# Nanobody variants against a DUF4177 domain-containing protein

The target is a DUF4177 domain-containing protein from Cyanophyceae.

Target sequence: MYQWEYRTVKFYAQGSLDAGRINEIELEDILNELGARGWELVTILPGTRANGELFDFVAVLKREVNS

Starting nanobody, numbered sequentially along the chain: QVQLVESGGGLVQAGGSLRLSCAASGRTSRIYITGWYRQAPGKQRELVAAIRRSGGTDYGDFVKGRFTISRGNAKNTVYLQMNSLSVEDTAVYYCAAAGYDIYSPKRDWEDLFLYWGQGTQVTVSS

In silico complex, binder last:
């Protein structure tokens, strides 16, 4: 059984052109950089404005605790 | 790729001031948060200050209003103004950055910064 530590980071949605859109290439690159350091993506939690438009999202990361 | 280069370190007398610079190059549009860390001999690396693209800032508790982080007009440079320096501020100061906001209930953000500079030495003499 593994022990896990968790962290959260926040990404902001792209500008108003396609409001609520994520730059998939930048997200992939960042997740791969985090993965190279042992961070696994657990889930993404979307944050929306009152009108339902995506504003930001929180990525929940985990990494195995090593001693 | 993002490269960070610190400058402005050196020897300063206690009570004096020093201004550190962190210049970013490469894919600088990826940077959302830039921070300063420091490490004194035999001590753990600790957050000094951070500034977000939004302008939001955070400071380590030991700063107590003596240091100010800011962004230069050119956007690719972040400054740390250090005033009222004491011998206990002697350390290597590192610039660090990430492409996301760091908002975690844990105290230690260090492992979430992806890009690091080589460090610049600050030595405060009594």
């Amino acid at each position: 059984m593994y022990q896990w530590e968790y962290r959260t980071v926040k990404f902001y949605a792209q500008g108003s052109l396609d409001a609520g859109r994520i730059n998939e290439i930048e997200l992939e690159d960042i997740l791969n950089e985090l993965g190279a350091r042992g961070w696994e993506l657990v889930t993404i939690l979307p944050g929306t404005r009152a009108n339902g438009e995506l504003f930001d999202f929180v990525a929940v990361l985990k990494r195995e605790v090593n001693s | 790729q993002v490269q960070l280069v610190e400058s402005g370190g050196g020897l300063v007398q206690a009570g004096g001031s020093l201004r550190l610079s962190c210049a970013a190059s490469g894919r600088t549009s990826r940077i959302y948060i830039t921070g300063w860390y420091r490490q004194a001999p035999g001590k753990q690396r600790e957050l000094v200050a951070a500034i977000r693209r939004s302008g939001g800032t955070d400071y380590g508790d030991f700063v107590k209003g003596r240091f100010t982080i800011s962004r230069g007009n050119a956007k690719n440079t972040v400054y740390l103004q250090m005033n009222s320096l004491s011998v206990e501020d002697t350390a290597v100061y590192y610039c660090a950055a990430a492409g996301y906001d760091i908002y975690s209930p844990k105290r230690d953000w260090e492992d979430l910064f992806l890009y690091w500079g080589q460090g610049t030495q600050v030595t405060v003499s009594s």

All structures and binding effects described here are predicted by computation, and none has been measured.

## Design 1: asparagine in place of Tyr100

In the starting nanobody, which serves as the first parent, Tyr100 of CDR3 rests against the target's Val9, Phe11, Ile30 and Leu34. With asparagine there, the design is a poorer predicted binder and is set aside. It has no reliable modelled position on the target, probably because a small polar amide cannot cover this hydrophobic patch as the ring does.

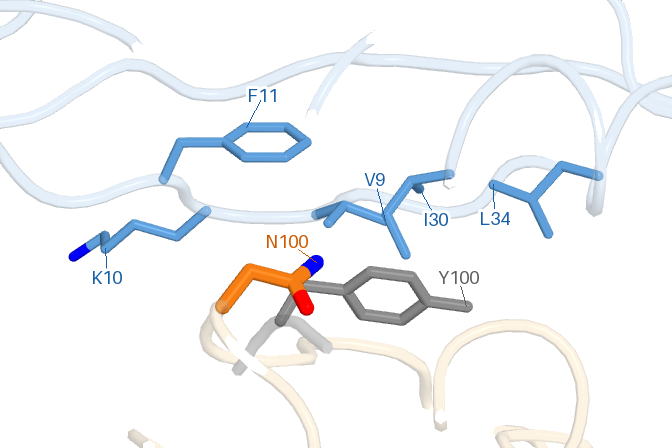
Asparagine (orange) in place of Tyr100 (gray), with target Val9, Lys10, Phe11, Ile30 and Leu34 in blue. The close-ups each come from a single predicted structure, whose polar contacts are dashed; only those that persist from model to model count as bonds in the text.

## Design 2: lysine in place of Tyr115

Tyr115 in CDR3 lies against target Glu33 and hydrogen-bonds to it. The lysine variant is about as good a predicted binder as the parent, which stays. Lys115 forms a salt bridge with Glu33, while binder Leu114 loses its backbone hydrogen bond to target Arg37. Gain and loss may cancel.

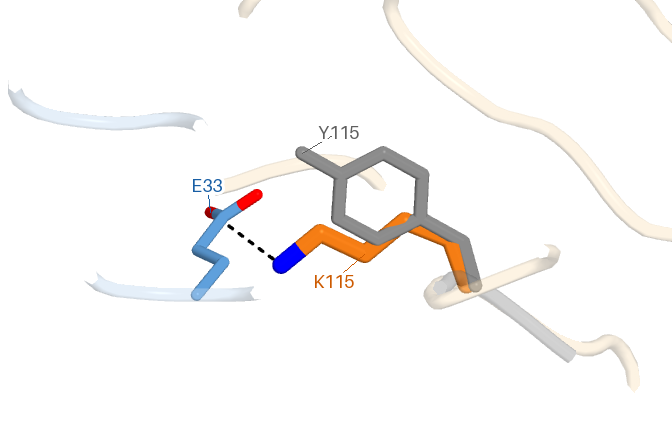
Lysine in place of Tyr115, beside target Glu33.

## Design 3: tryptophan in place of Asp101

CDR3's Asp101 lies against target Lys10, pairs with it backbone to backbone, and hydrogen-bonds to target Tyr12. Tryptophan makes a poorer predicted binder and is not kept. The modelled complex is uncertain, but a bulky indole may crowd the close approach that backbone pairing requires.

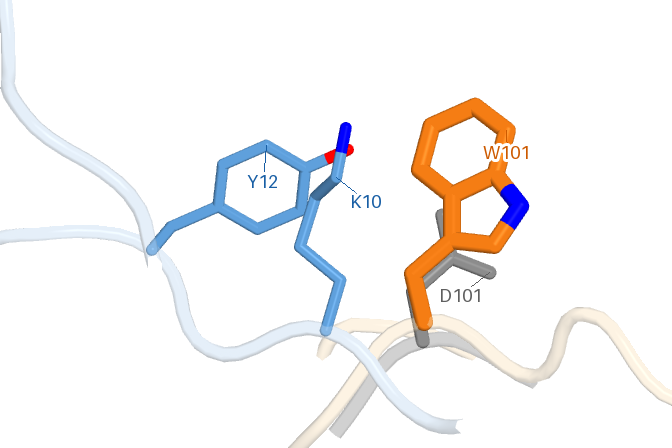
Tryptophan in place of Asp101, with target Lys10 and Tyr12.

## Design 4: tryptophan in place of Asp108

Asp108, further along CDR3, only grazes target Arg7. With tryptophan, the design is neither a better nor a poorer predicted binder, so the parent stands. The new ring finds no lasting partner, although binder Trp109 now leans on Arg7 and binder Asp111 forms a salt bridge with it. In this parent there seems to be little to lose at position 108.

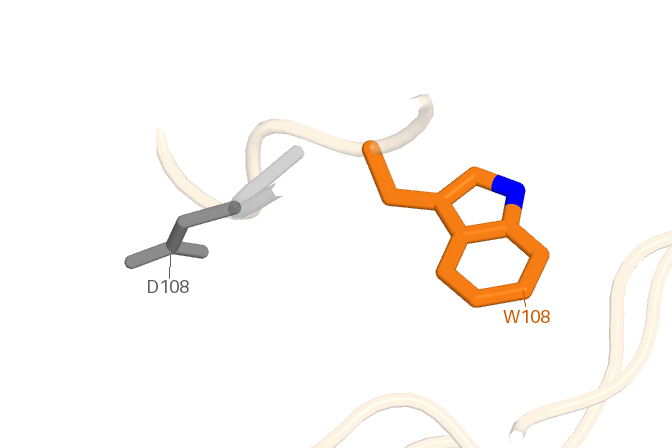
Tryptophan in place of Asp108, with the old binder laid onto the new pose and no target residue near enough to draw.

## Design 5: glycine in place of Ser104

Ser104 in CDR3 makes marginal contact with target Arg7. The glycine variant is a better predicted binder and becomes the parent. Gly104 has no steady contact of its own, but its neighbour Tyr103 now hydrogen-bonds to target Thr8 and lies against Thr8 and Val9. Glycine allows backbone angles that other residues disfavor, which may let the loop settle along the target's strand.

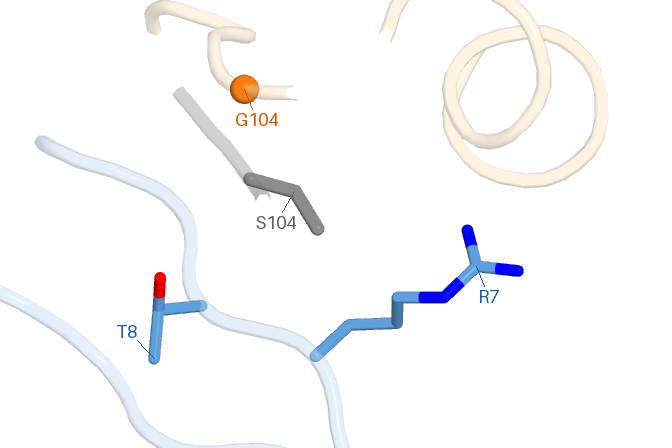
Glycine in place of Ser104, near target Arg7 and Thr8.

## Design 6: histidine in place of Ser29

Ser29 of CDR1 just reaches target Glu26. Histidine gives a comparable predicted binder and is not carried forward. His29 hydrogen-bonds to Glu26, and binder Arg27 and Arg30 gain salt bridges to the same glutamate. These polar contacts may do little more than repay the cost of displacing water.

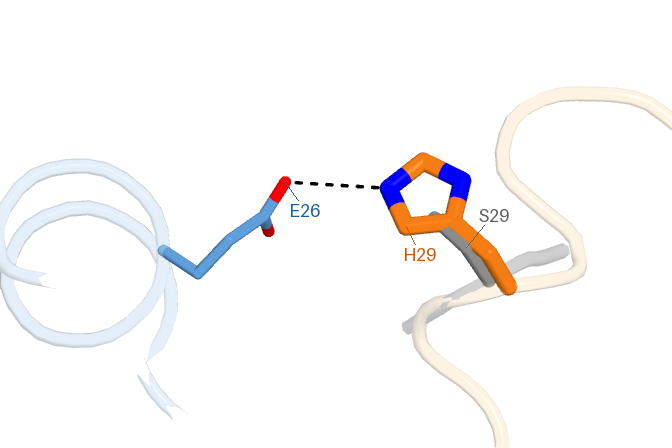
Histidine in place of Ser29, beside target Glu26.

## Design 7: aspartate in place of Leu114

Leu114 in CDR3 sits against Leu34 and Arg37 of the target's helix, and its backbone hydrogen-bonds to Arg37. The aspartate design is a poorer predicted binder, so leucine stays. Asp114 gains a salt bridge with Arg37, and binder Asp111 gains a backbone hydrogen bond to that arginine, but the new carboxylate lies close to target Glu33. Repulsion, together with the loss of leucine's contacts, probably outweighs the gains.

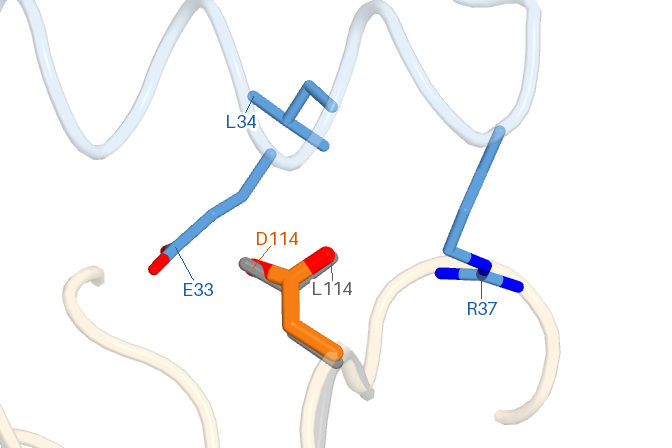
Aspartate in place of Leu114, with target Glu33, Leu34 and Arg37.

## Design 8: valine in place of Leu114

The same binder leucine, in contact with target Leu34 and Arg37, is now shortened to valine. As a predicted binder, this design is roughly level with the parent, which is retained. Val114 touches target Glu33 and Arg37 and keeps the backbone hydrogen bond, while binder Arg27 loses its salt bridge to target Asp29. A smaller nonpolar side chain appears adequate when the hold on Arg37 survives.

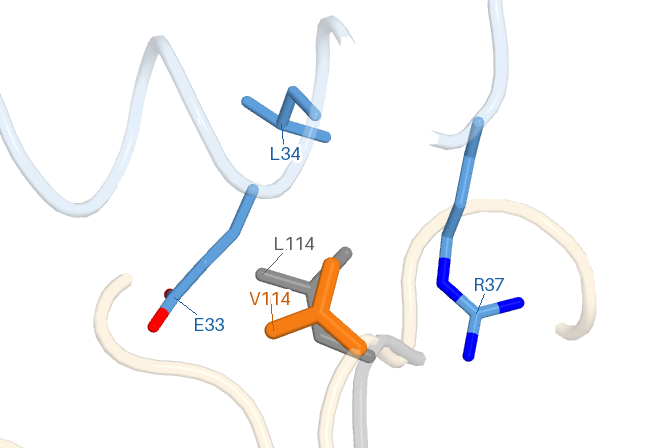
Valine in place of Leu114, with target Glu33, Leu34 and Arg37.

## Design 9: serine in place of Leu112

Leu112 of CDR3 nestles among the target's Arg7, Val9 and Trp39. Serine yields a far poorer predicted binder and is dropped. Ser112 hydrogen-bonds to Arg7 but keeps none of the leucine's packing, and binder Asp108 stops resting on Arg7. The site seems to need nonpolar bulk that a hydroxyl cannot supply.

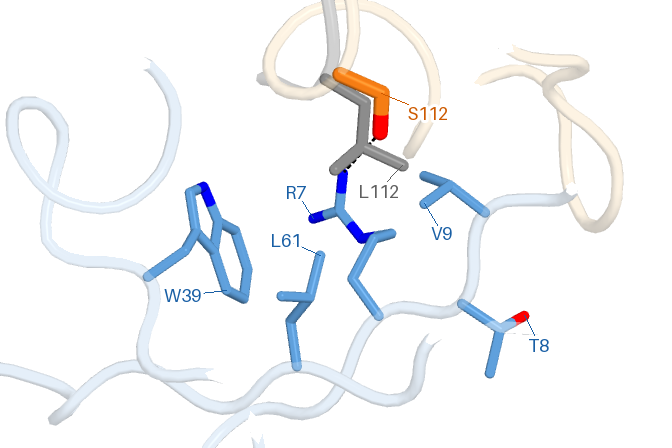
Serine in place of Leu112, among target Arg7, Thr8, Val9, Trp39 and Leu61.

## Design 10: serine in place of Tyr103

The parent's Tyr103 runs along target Thr8, Val9 and Lys10, with a hydrogen bond to Thr8. The serine variant is a similar predicted binder and is not adopted. Ser103 holds no steady contact, and binder Leu112 loses touch with target Trp39. The contacts do not explain why these losses cost so little.

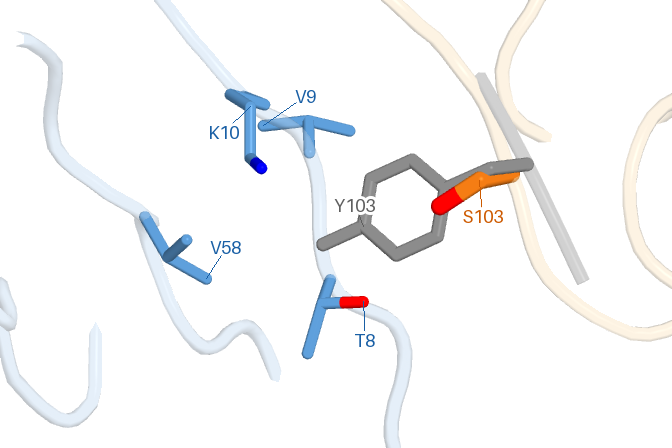
Serine in place of Tyr103, with target Thr8, Val9, Lys10 and Val58.

## Design 11: threonine in place of Arg53

Arg53 sits in CDR2 and has no persistent contact with the target in this parent. Threonine leaves the design an essentially equal predicted binder, and arginine remains. Thr53 does not engage the target either, which likely accounts for the lack of effect.

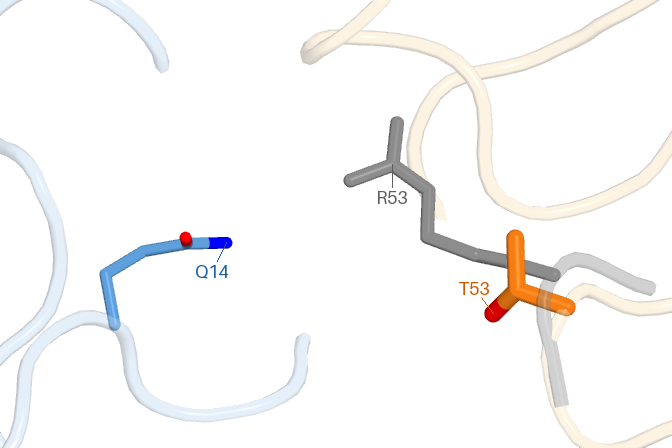
Threonine in place of Arg53, with target Gln14.

## Design 12: valine in place of Tyr32, leucine in place of Tyr100

Tyr32 in CDR1 leans on target Tyr12, while Tyr100 in CDR3 covers target Val9, Phe11, Ile30 and Leu34. Together the mutations make a far poorer predicted binder, and neither is kept. No dependable arrangement of the complex emerges. Leucine may lack the ring's reach and flat face, but its effect cannot be separated from that of the valine.

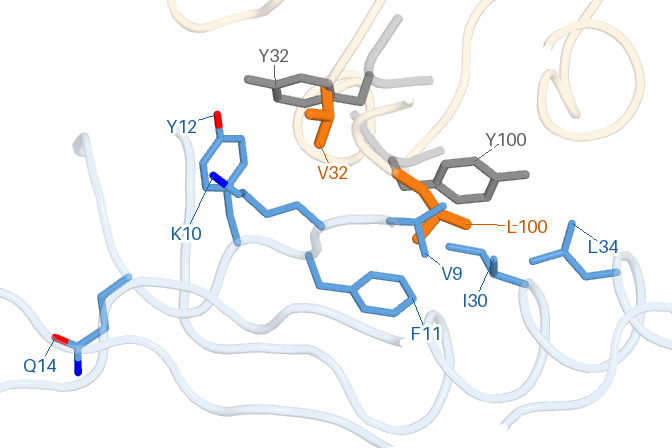
Leucine in place of Tyr100 and valine in place of Tyr32, with target residues including Val9, Phe11, Tyr12, Ile30 and Leu34.

## Design 13: glutamate in place of Tyr100, tyrosine in place of Asp108

Binder Tyr100 occupies the hydrophobic patch around target Phe11. Binder Asp108, in this parent, lies against target Arg7 with a salt bridge and a backbone hydrogen bond. The design is a much poorer predicted binder and is discarded. Its placement on the target is uncertain. Burying a charge among nonpolar side chains is a plausible cause, though losing the ion pair with Arg7 may contribute.

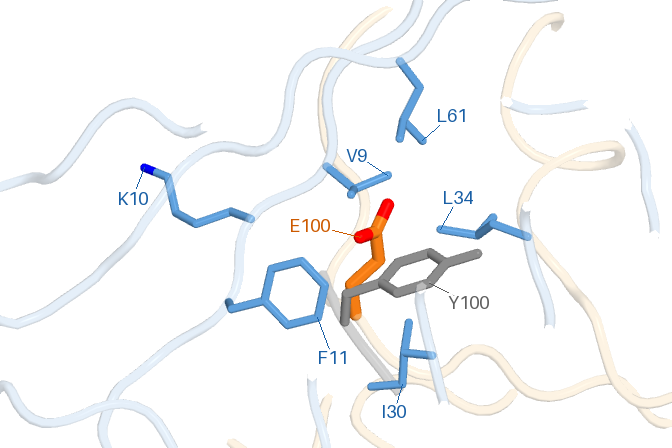
Glutamate in place of Tyr100, laid onto the parent's pose, with target residues including Val9, Phe11, Ile30 and Leu34.

## Design 14: lysine in place of Arg27, tryptophan in place of Asp111

Arg27 of CDR1 forms a salt bridge with target Asp29. Asp111 of CDR3 forms one with target Arg63, while lying near the like charge of target Glu5. The result is a far poorer predicted binder, leaving the parent in place. The complex cannot be modelled with confidence. Lysine preserves a charge whereas tryptophan removes one and adds bulk, so position 111 is the likelier cause, but neither mutation is tested alone.

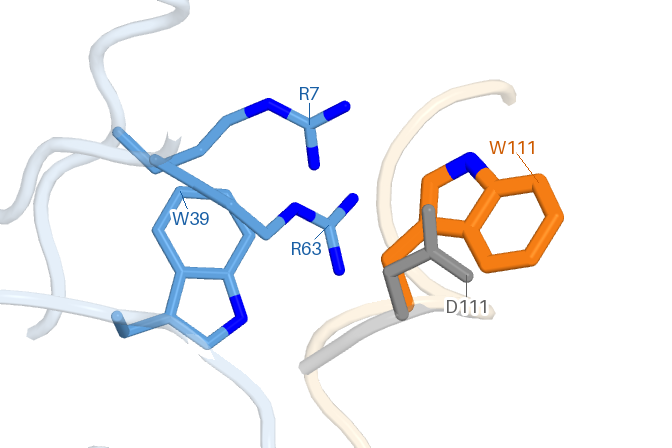
Tryptophan in place of Asp111, laid onto the parent's pose, with target Arg7, Trp39 and Arg63.

## Design 15: glutamine in place of Tyr32

The ring of Tyr32 in CDR1 rests on target Tyr12. With glutamine the design is a better predicted binder, and it becomes the parent, carrying Gln32 and Gly104.

Gln32 only brushes target Tyr12 and Gly20. Elsewhere, binder Arg53 now lies against target Asp18 and Ala19, and binder Lys75 forms a salt bridge with Asp18. In exchange, binder Asp101 loses its packing on target Lys10, and binder Tyr103 lets go of target Thr8. The slimmer side chain may allow the nanobody to lean toward the target's loop around Ala19.

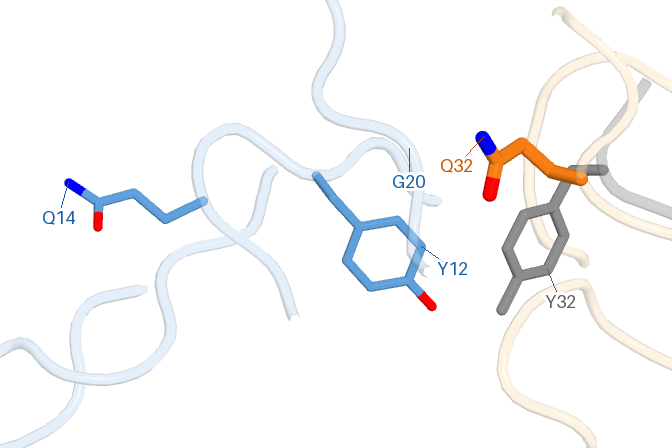
Glutamine in place of Tyr32, with target Tyr12, Gln14 and Gly20.

## Design 16: proline in place of Leu114

Binder Leu114 still contacts target Leu34 and Arg37, with its backbone hydrogen bond to Arg37. Proline gives a poorer predicted binder and is not retained. Pro114 touches target Glu33 instead, and binder Arg53 and Lys75 lose their hold on the target's loop. Binder Gln32 gains contact with target Tyr12, as do binder Asp111 and Leu112 with target Trp39, but these do not compensate. Proline's rigid backbone probably bends CDR3 away from its fit against Arg37.

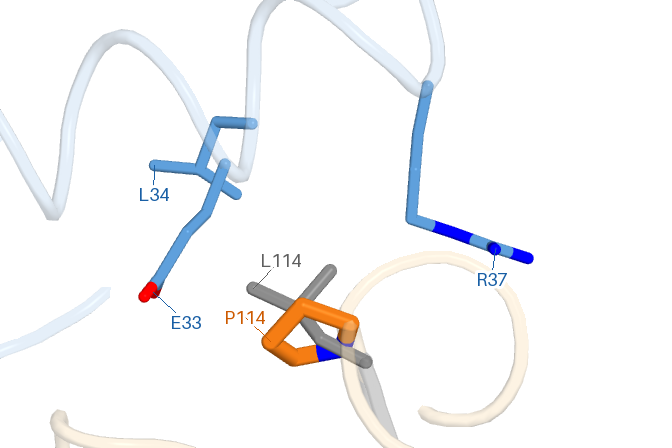
Proline in place of Leu114, with target Glu33, Leu34 and Arg37.

## Design 17: leucine in place of Tyr103, lysine in place of Tyr115

In this parent's CDR3, Tyr103 touches target Lys10 and hydrogen-bonds to target Tyr12, while Tyr115 rests on and hydrogen-bonds to target Glu33. The pair of mutations produces a better predicted binder, and both join Gln32 and Gly104 in the new parent.

Leu103 pairs backbone to backbone with target Thr8 and fits against Thr8, Val9, Lys10 and Val58. Lys115 forms a salt bridge with target Glu33, and binder Leu112 regains target Trp39. Binder Arg53 and Lys75 lose contact with target Asp18, and binder Asp111 loses a salt bridge to target Arg7. Lys115 alone makes no clear difference in design 2, which points toward leucine's fit along the strand, but that parent differs and the credit remains uncertain.

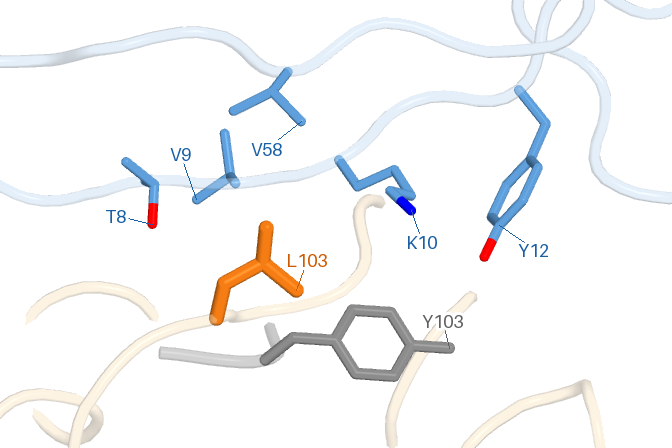
Leucine in place of Tyr103, with target Thr8, Val9, Lys10, Tyr12 and Val58.

## Design 18: tryptophan in place of Arg30, asparagine in place of Leu112

Arg30 in CDR1 lies against target Glu26 and forms a salt bridge with it. Leu112 in CDR3 fills the space by target Arg7, Val9 and Trp39. This variant is a far poorer predicted binder and is set aside. It finds no convincing position on the target. A polar residue at 112 is a likely cause, as with serine in design 9, though removing the arginine may add to the loss.

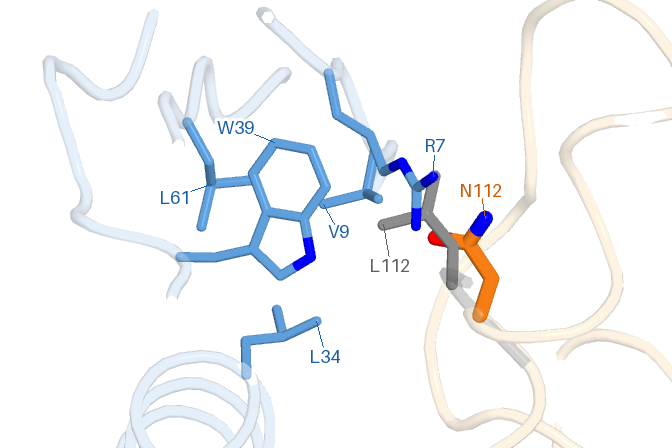
Asparagine in place of Leu112, with target Arg7, Val9, Leu34, Trp39 and Leu61.

## Design 19: histidine in place of Tyr100, threonine in place of Asp101

Binder Tyr100 covers target Val9, Phe11, Ile30 and Leu34. Its neighbour Asp101 pairs with the backbone of target Lys10, and both touches and hydrogen-bonds to target Tyr12. Changing both gives a much poorer predicted binder, so the parent stands. There is no trustworthy model of the new contacts. A smaller, more polar ring may cover the patch poorly, and threonine may disturb the bond to Tyr12, but their shares are unknown.

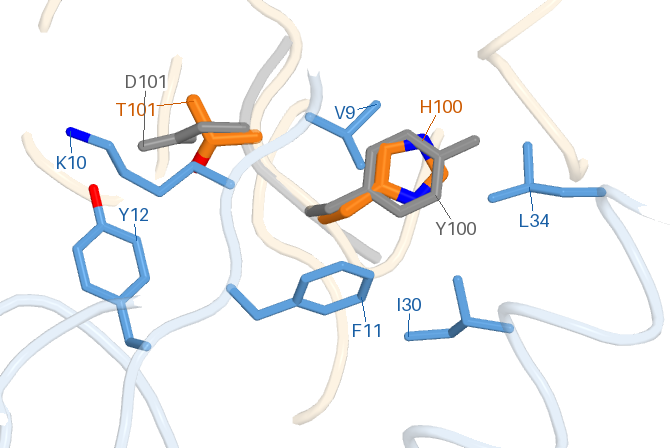
Histidine in place of Tyr100 and threonine in place of Asp101, with target Val9, Lys10, Phe11, Tyr12, Ile30 and Leu34.

## The resulting design

Design 17 is the best of the series and a far better predicted binder than the starting nanobody, with a moderately confident modelled interface. It carries glutamine in place of Tyr32, leucine in place of Tyr103, glycine in place of Ser104 and lysine in place of Tyr115.

Final sequence: QVQLVESGGGLVQAGGSLRLSCAASGRTSRIQITGWYRQAPGKQRELVAAIRRSGGTDYGDFVKGRFTISRGNAKNTVYLQMNSLSVEDTAVYYCAAAGYDILGPKRDWEDLFLKWGQGTQVTVSS

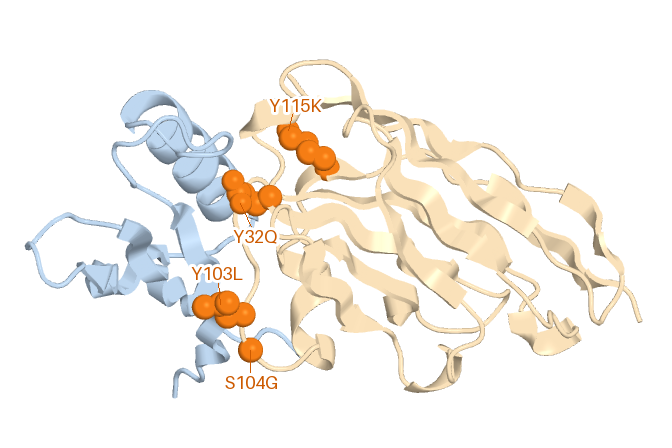
The whole final complex, with the target in pale blue, the binder in pale orange and the side chains that differ from the start as orange spheres.

## What the predictions favor

The predictions favor an interface carried by CDR3, with hydrophobic anchors. Binder Tyr100 spans target Val9, Phe11, Ile30 and Leu34, and binder Leu112 sits against target Arg7, Val9 and Trp39. Every design that replaces either is a poorer predicted binder. Binder position 114 accepts leucine or valine, each keeping the backbone hydrogen bond to target Arg37.

Along the target's strand, the favored design pairs binder Asp101 with target Lys10 and binder Leu103 with target Thr8 through their backbones. Glycine at binder position 104 and glutamine at 32 each improve predicted binding, apparently by letting other residues meet the target.

Around this core, binder Arg30, Asp111 and Lys115 complement the charges of target Glu26, Arg63 and Glu33, although added polar contacts do not reliably help. Single mutations at binder positions 29, 53, 108 and 115 change little in the parents where they are tried.

The predictions argue against small polar residues at binder positions 100 and 112, tryptophan at 101, and aspartate or proline at 114. At the leucine sites, a new hydrogen bond or salt bridge does not make up for losing the nonpolar side chain.